Designing a minibinder for a YokE-like PH domain

A phenylalanine on a beta strand offers its ring to the binder at this site on the YokE-like PH domain-containing protein of Loigolactobacillus bifermentans. A 65-residue minibinder meets it with two helices.

Target sequence: MLEPVSHGSIWDEVIEMNTYLEIIENQQAQFCYTNLYFTADSLQLTYTAGKQSTRRDTLDLTQIKQGIQDEFLGATRISFHYGDREYVFFSQGNGIIEYLTDHLGDQLVKIARTENAS

Starting binder: QNFALPLILMLFEYYQKYLKKIKSKEEKKIAKEEFIRKVSKIYDDFRDDFSDDEKKAFEEIMKQV

Modelled complex:
């Protein structure tokens, strides 16, 4: 009868970034270097763990929990939980904080610290 | 080129700026401990990727902490 009209999503401007990532799992932290790529409903992290396995984590944005924006040594830090892992990102001057806040904004709770007076 | 060293250098710059903002001796001690812990873990995770010159650069940073 009627065919559904498909309106294609146009993702001609795919913006990805590379940055350092700290993954904390079972109270153990590991640094890696990752590519980040947001889709409409997920965050894809592609990283090399240690020697050589390239790994990809696909994080459903609706399952990201406990997002926090705070500071580490006065620099902006963003962290969140997904499953049994905590993912931690640090400001690097390459726009990673703005990139993350643009996509995760309402899921992040900002923790303001008192200026260094007390 | 080793990506870990630029991260350590950036954290060192943040550490130095942060030390200028804080006044308390205890806060400075905590900042130093947090910096050392973080960058030592980064260095250990990427140690095999550091050239001799990059290892020397890391050692120079740690002397200044």
């Amino acid at each position: 009868m009627l065919e559904p009209v498909s309106h294609g999503s146009i993702w001609d401007e795919v913006i990805e970034m590379n940055t350092y990532l700290e993954i904390i799992e079972n109270q153990q932290a590991q640094f890696c270097y990752t590519n980040l790529y947001f889709t409409a409903d997920s965050l894809q992290l592609t990283y090399t763990a240690g020697k050589q396995s390239t790994r990809r984590d696909t994080l459903d944005l609706t399952q990201i929990k406990q997002g926090i924006q705070d500071e580490f040594l006065g620099a902006t830090r963003i962290s969140f939980h997904y499953g049994d892992r905590e993912y931690v990102f640090f400001s690097q001057g390459n726009g990673i904080i703005e990139y993350l806040t643009d996509h995760l904004g309402d899921q992040l709770v900002k923790i303001a610290r008192t200026e260094n007076a007390s | 080129q080793n990506f870990a060293l630029p991260l350590i250098l950036m954290l060192f710059e943040y550490y130095q700026k942060y030390l200028k903002k804080i006044k308390s001796k205890e806060e400075k001690k905590i900042a130093k401990e947090e910096f050392i812990r973080k960058v030592s873990k980064i260095y250990d995770d990427f140690r095999d990727d550091f050239s001799d010159d990059e290892k020397k650069a890391f050692e120079e940073i740690m002397k200044q902490v």

All structures and outcomes here come from computational prediction, with no laboratory measurement behind them.

Initially, the binder's first helix lays Leu7, Met10, Leu11, Tyr14 and Tyr18 against the target. Its second helix gathers Lys38, Ile42 and Phe46 around that target phenylalanine, Phe31. Each variant is made from, and compared with, the best design so far, called the parent. Mutations are always in the binder.

Variant 1 changes phenylalanine 3 to glutamate and leucine 7 to asparagine in the first helix. Phe3 grazes target Tyr20 and Tyr33, while Leu7 rests on target Tyr20 and Phe31. The pair is expected to reduce affinity sharply, and no reliable bound arrangement emerges. Polar groups probably suit this aromatic surface poorly, though the two effects cannot be separated.

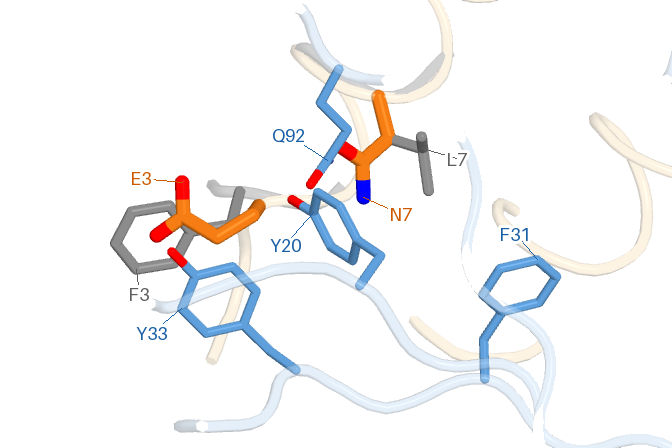
Phenylalanine 3 to glutamate and leucine 7 to asparagine, overlaid on the parent's pose, with old side chains gray, new ones orange, and target Tyr20, Phe31 and Tyr33 blue. Throughout, dashed lines are the polar contacts of just the one model drawn; a bond that most other predictions lack is treated as absent in the text.

Variant 2 changes aspartate 45 to glutamine and phenylalanine 46 to histidine in the second helix. Asp45 brushes target Gln30 and Phe31, and Phe46 lies against Phe31. These mutations are expected to enhance affinity, and both pass into the parent. Gln45 touches target Phe31 and hydrogen bonds to the backbone of target Ala29, while His46 bonds to the backbone of Phe31. The pair may help by satisfying exposed polar groups along the strand.

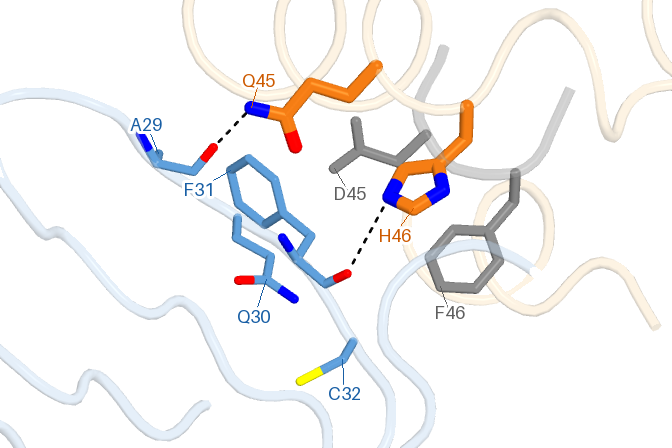
Aspartate 45 to glutamine and phenylalanine 46 to histidine, beside target Ala29 through Cys32.

Variant 3 combines leucine 7 to valine, tyrosine 18 to glutamate, phenylalanine 35 to leucine and lysine 41 to arginine. Leu7 contacts target Tyr20, and Tyr18 covers target Leu73 and Gly74 while hydrogen bonding to Arg113. From the second helix, Phe35 meets target Leu73 and Lys41 meets target Phe31. A large reduction in affinity is expected, with the binder's placement uncertain. Removing two rings from around Leu73 is one possible cause.

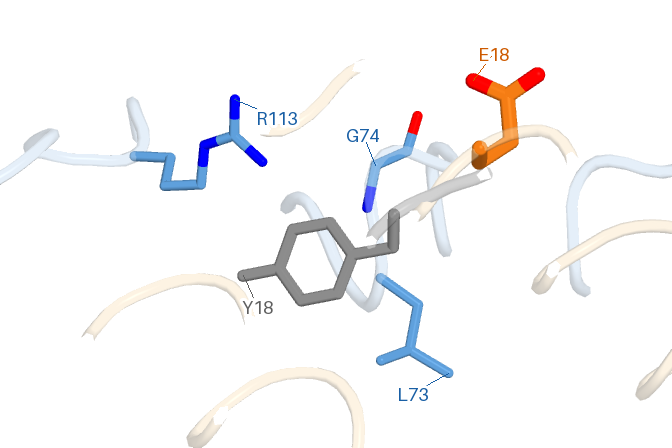
Tyrosine 18 to glutamate, near target Leu73, Gly74 and Arg113.

Variant 4 changes methionine 10 to alanine, tyrosine 18 to arginine, isoleucine 22 to phenylalanine and glutamine 45 to methionine. Met10 touches target Tyr20 and Gln92, Tyr18 and Gln45 make the contacts just described, and Ile22, in a loop, has no lasting partner. Expected affinity falls steeply, and the complex is poorly defined. Lost packing and lost hydrogen bonds could both contribute.

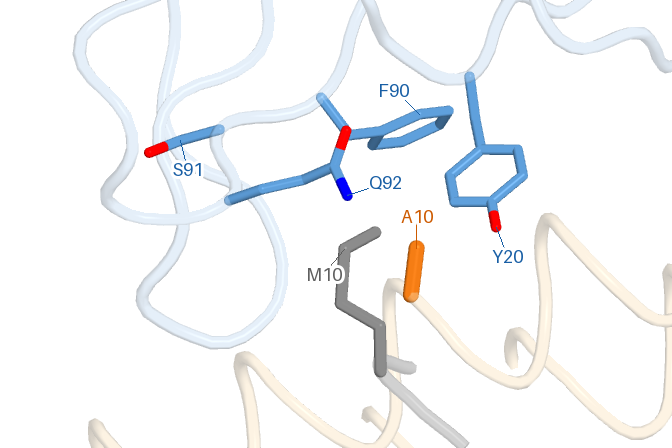
Methionine 10 to alanine, near target Tyr20, Phe90 and Gln92.

Variant 5 changes only leucine 7 to aspartate, where the leucine leans on target Tyr20. This is expected to reduce affinity greatly. No dependable pose remains, probably because a short, charged side chain gives up water among aromatic rings and gets little in return.

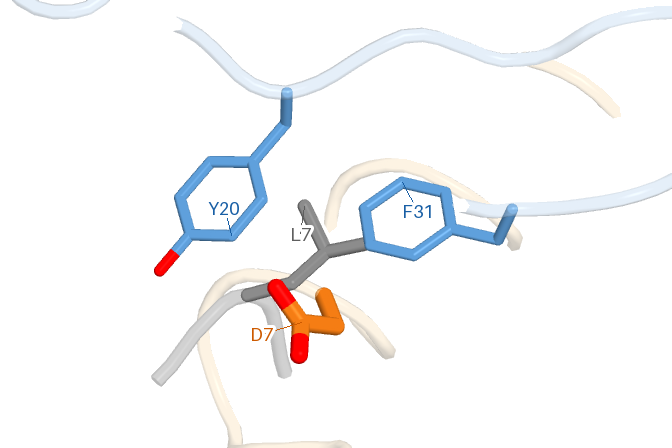
Leucine 7 to aspartate, beside target Tyr20 and Phe31.

Variant 6 changes leucine 7 to methionine, at the same contact with target Tyr20. The mutation is expected to enhance affinity and is carried forward. Met7 reaches target Tyr20, Phe31 and Phe90, and binder Leu11 also gains contact with Phe90. A longer, flexible nonpolar chain seems to fit between these rings better than branched leucine.

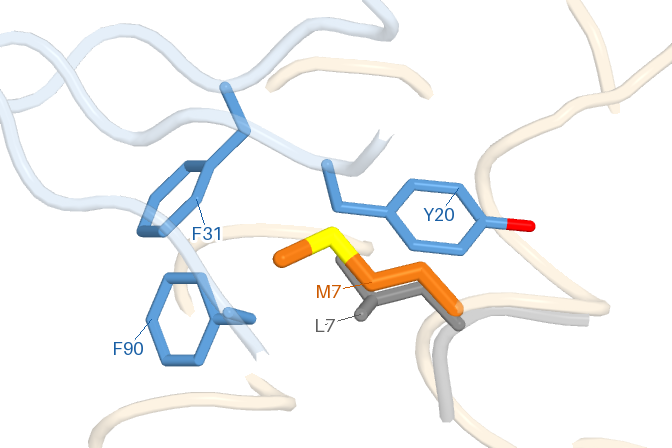
Leucine 7 to methionine, beside target Tyr20, Phe31 and Phe90.

Variant 7 changes methionine 10 to tyrosine. In this parent, Met10 sits against target Tyr20 and Phe90. Affinity is expected to drop substantially. Tyr10 hydrogen bonds to the backbone of target Ser91 and Gln92 but leaves Phe90, while binder Tyr14 loses its own bond to Ser91 and its contact with target Leu73. The two tyrosines, a helical turn apart, may compete for the same loop.

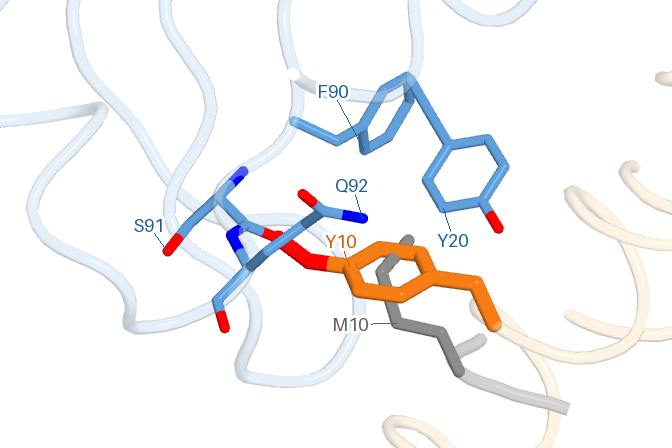
Methionine 10 to tyrosine, near target Tyr20, Phe90, Ser91 and Gln92.

Variant 8 combines glutamine 1 to asparagine, methionine 7 to phenylalanine, tyrosine 14 to asparagine and lysine 38 to valine. Terminal Gln1 has no regular partner, and Met7 lies among the target's rings. Tyr14 contacts target Phe72, Leu73, Ala75 and Ser91, while Lys38 rests on target Phe31 and Phe72 and forms a salt bridge with Glu22. The set is expected to reduce affinity severely. Phe7 keeps the aromatic contacts, but Asn14 hardly reaches the target and Val38 cannot form the salt bridge. Either loss might matter.

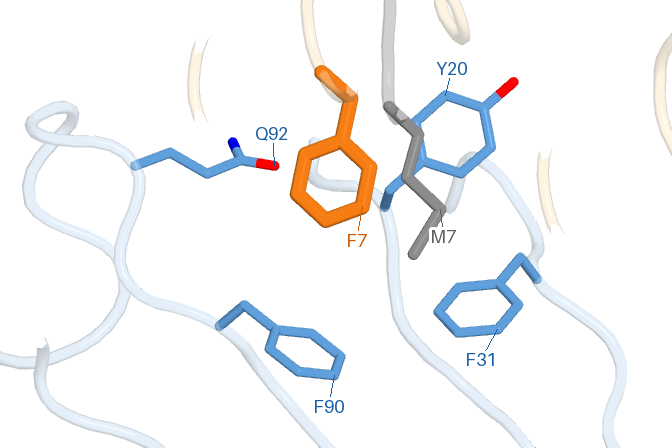
Methionine 7 to phenylalanine, among target Tyr20, Phe31 and Phe90.

Variant 9 changes glutamate 34 to arginine in the second helix, where Glu34 skims target Phe72 and Leu73. Reduced affinity is expected. Arg34 gains contact with target Phe72, a salt bridge to target Glu115 and backbone hydrogen bonds around it, yet also approaches target Arg77. Repulsion between the arginines, along with packing lost elsewhere, may outweigh those gains.

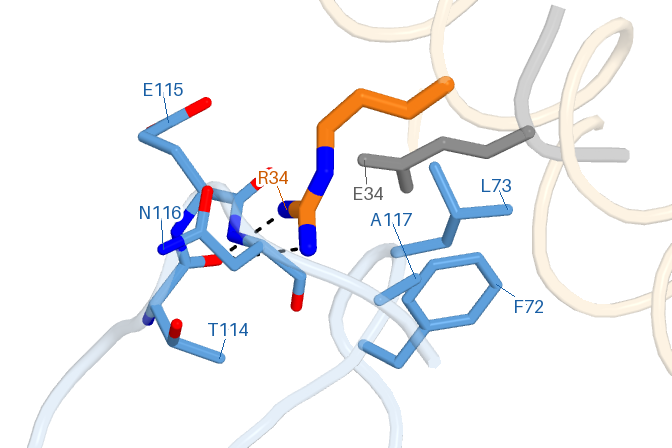
Glutamate 34 to arginine, near target Phe72, Leu73 and Glu115.

Variant 10 changes isoleucine 22 to valine, at the loop position without a lasting target contact. Expected affinity is essentially unchanged, so the parent stays. Valine finds no partner either, which probably explains the indifference.

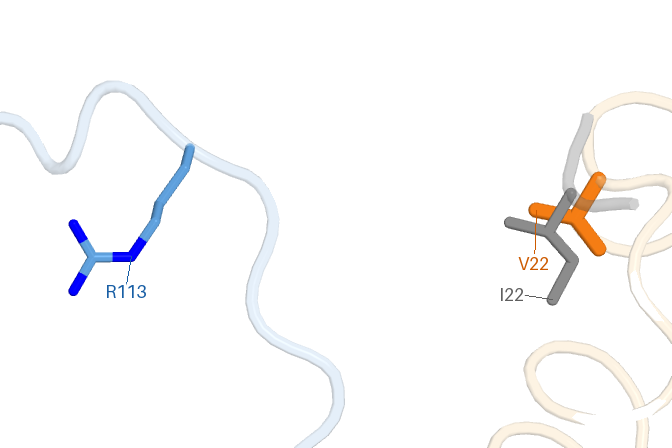
Isoleucine 22 to valine, shown with target Arg113.

Variant 11 changes phenylalanine 3 to threonine. Phe3 now lies on target Tyr33 and Ala49. The mutation is expected to leave affinity about level and is not kept. Thr3 still touches Tyr33, suggesting that a ring is dispensable here.

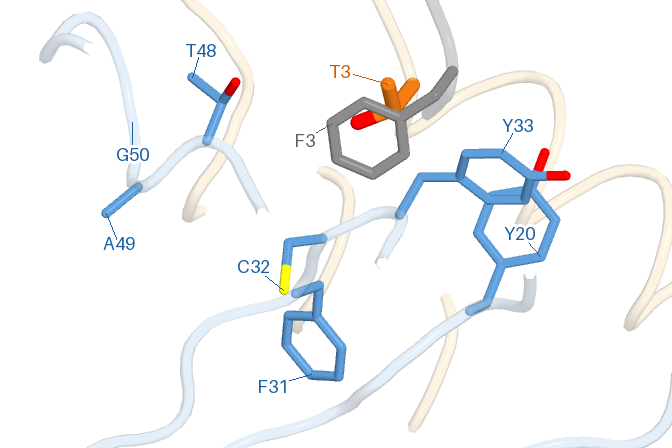
Phenylalanine 3 to threonine, near target Tyr33 and Ala49.

Variant 12 changes phenylalanine 3 to tryptophan and lysine 41 to alanine, replacing residues that touch target Tyr33 and Ala49, and target Phe31, respectively. Little change in affinity is expected, and the parent stands. Trp3 spreads over target Tyr20, Phe31, Cys32 and Tyr33, and Ala41 still meets Phe31. Binder Met7, Leu11 and Tyr14 lose some packing, however, which may cancel any benefit.

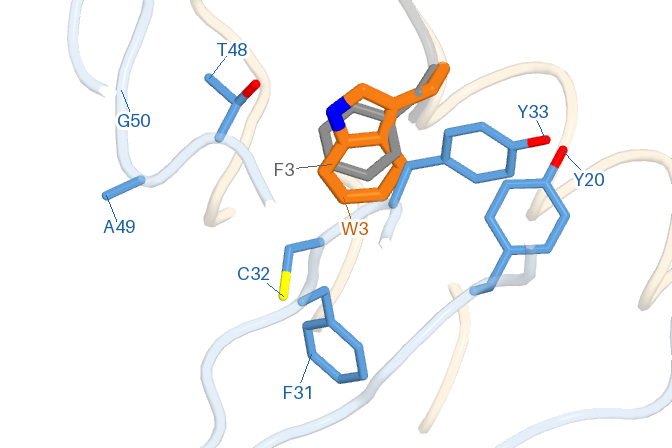
Phenylalanine 3 to tryptophan, near target Tyr20, Phe31, Cys32 and Tyr33.

Variant 13 changes phenylalanine 3 to glycine and leucine 11 to glutamate. Phe3 has the same partners, and Leu11 contacts target Phe72 and Phe90. Together they are expected to reduce affinity heavily, and the binder cannot be placed reliably. Glycine may loosen the helix, while glutamate would bring charge into a nonpolar patch.

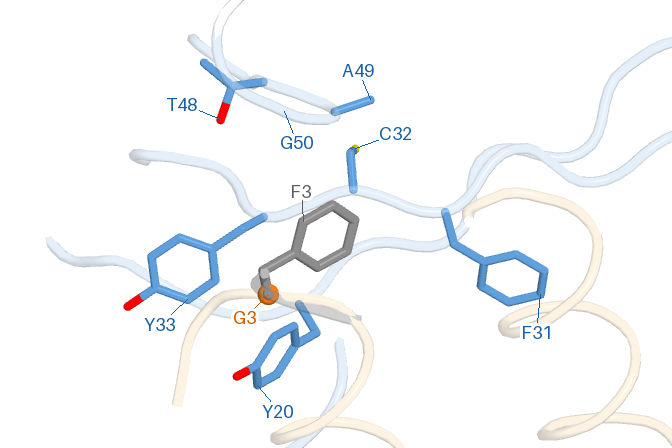
Phenylalanine 3 to glycine, overlaid on the parent's pose near target Tyr33 and Ala49.

Variant 14 changes methionine 10 to leucine and tyrosine 14 to arginine. Met10 meets target Tyr20 and Phe90, while Tyr14 spans target Phe72, Leu73, Ala75 and Ser91. Much lower affinity is expected. Leu10 makes only glancing contact, and Arg14 keeps Ala75 and the Ser91 backbone bond but leaves Phe72 and Leu73. Thinner nonpolar packing is a plausible cause.

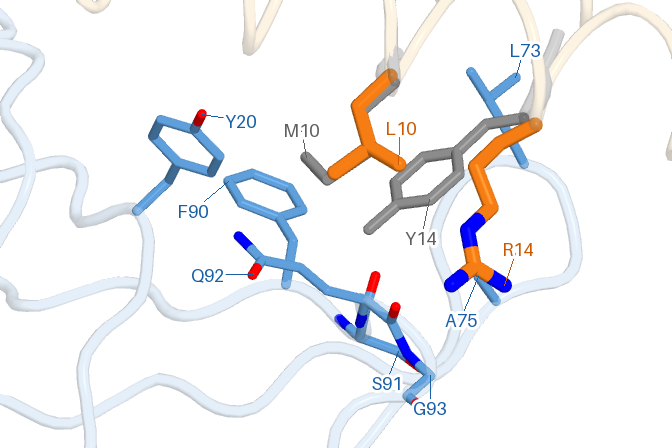
Methionine 10 to leucine and tyrosine 14 to arginine, near target Tyr20, Ala75 and Ser91.

Variant 15 combines leucine 11 to histidine, tyrosine 18 to aspartate, glutamate 34 to aspartate and glutamine 45 to lysine. Leu11 touches target Phe72 and Phe90, Tyr18 covers target Leu73 and Gly74, and Glu34 and Gln45 only brush the target in this parent. The combination is expected to reduce affinity sharply and yields no convincing complex. Polar replacements at nonpolar contacts may be responsible, though none is tested alone.

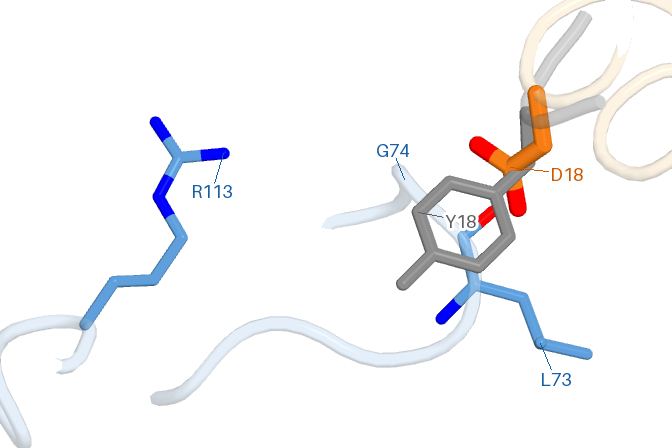
Tyrosine 18 to aspartate, near target Leu73, Gly74 and Arg113.

Variant 16 combines phenylalanine 3 to tryptophan, proline 6 to asparagine, methionine 10 to tyrosine and tyrosine 14 to asparagine, all in the first helix. On the target, Phe3 touches Tyr33 and Ala49, Pro6 grazes Tyr20, Met10 meets Tyr20 and Phe90, and Tyr14 spans Phe72, Leu73, Ala75 and Ser91. The set is expected to enhance affinity, and all four mutations are kept.

Trp3 covers target Tyr20, Phe31, Cys32 and Tyr33, while Asn6 stays peripheral. Tyr10 lies along target Ser91 and Gln92, hydrogen bonding to the serine, and Asn14 settles on target Gly74 and Ala75. Binder Leu11 and Phe35 give up target Phe72 and Leu73, respectively. A smaller residue at 14 may make room for Tyr10, which fares badly alone, and replacing proline may steady the helix. Only the combination can be credited.

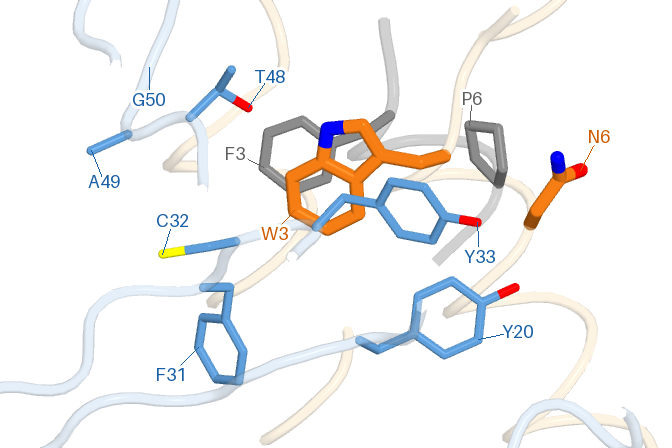
Phenylalanine 3 to tryptophan and proline 6 to asparagine, near target Tyr20, Phe31 and Tyr33.

Variant 16 is the best design overall, with a confidently modelled interface and far higher expected affinity than the start. It carries Trp3, Asn6, Met7, Tyr10, Asn14, Gln45 and His46.

Final binder: QNWALNMILYLFENYQKYLKKIKSKEEKKIAKEEFIRKVSKIYDQHRDDFSDDEKKAFEEIMKQV

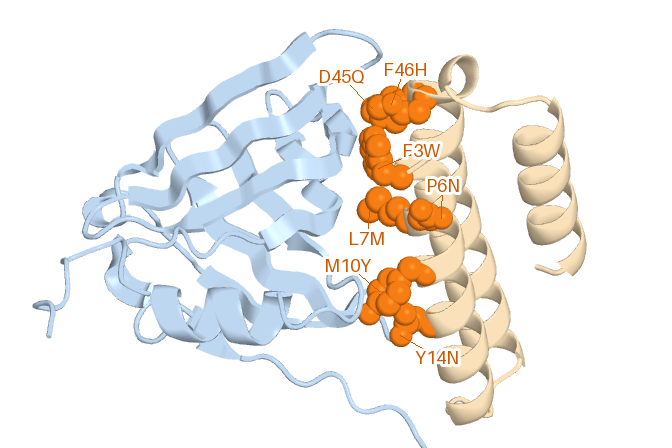
The final complex, with the target pale blue, the binder pale orange and side chains that differ from the start as orange spheres.

The predictions favor nonpolar cover for target Tyr20, Phe31 and Phe90, supplied by a flexible methionine at binder position 7 alongside Leu11 and Ile42. Position 3 is more permissive, accepting threonine or a large ring. Around this core, they favor neutral hydrogen bonding side chains at 45 and 46 facing the target's strand backbone, and tyrosine at 10 when accompanied by Asn14, Trp3 and Asn6. The best design also retains Tyr18 over target Leu73 and Gly74, and Lys38 paired with target Glu22, although neither is tested alone. The predictions disfavor aspartate at 7, arginine at 34 near target Arg77, and tyrosines at both 10 and 14. With less certainty, they also argue against charged or strongly polar replacements at 11 and 18.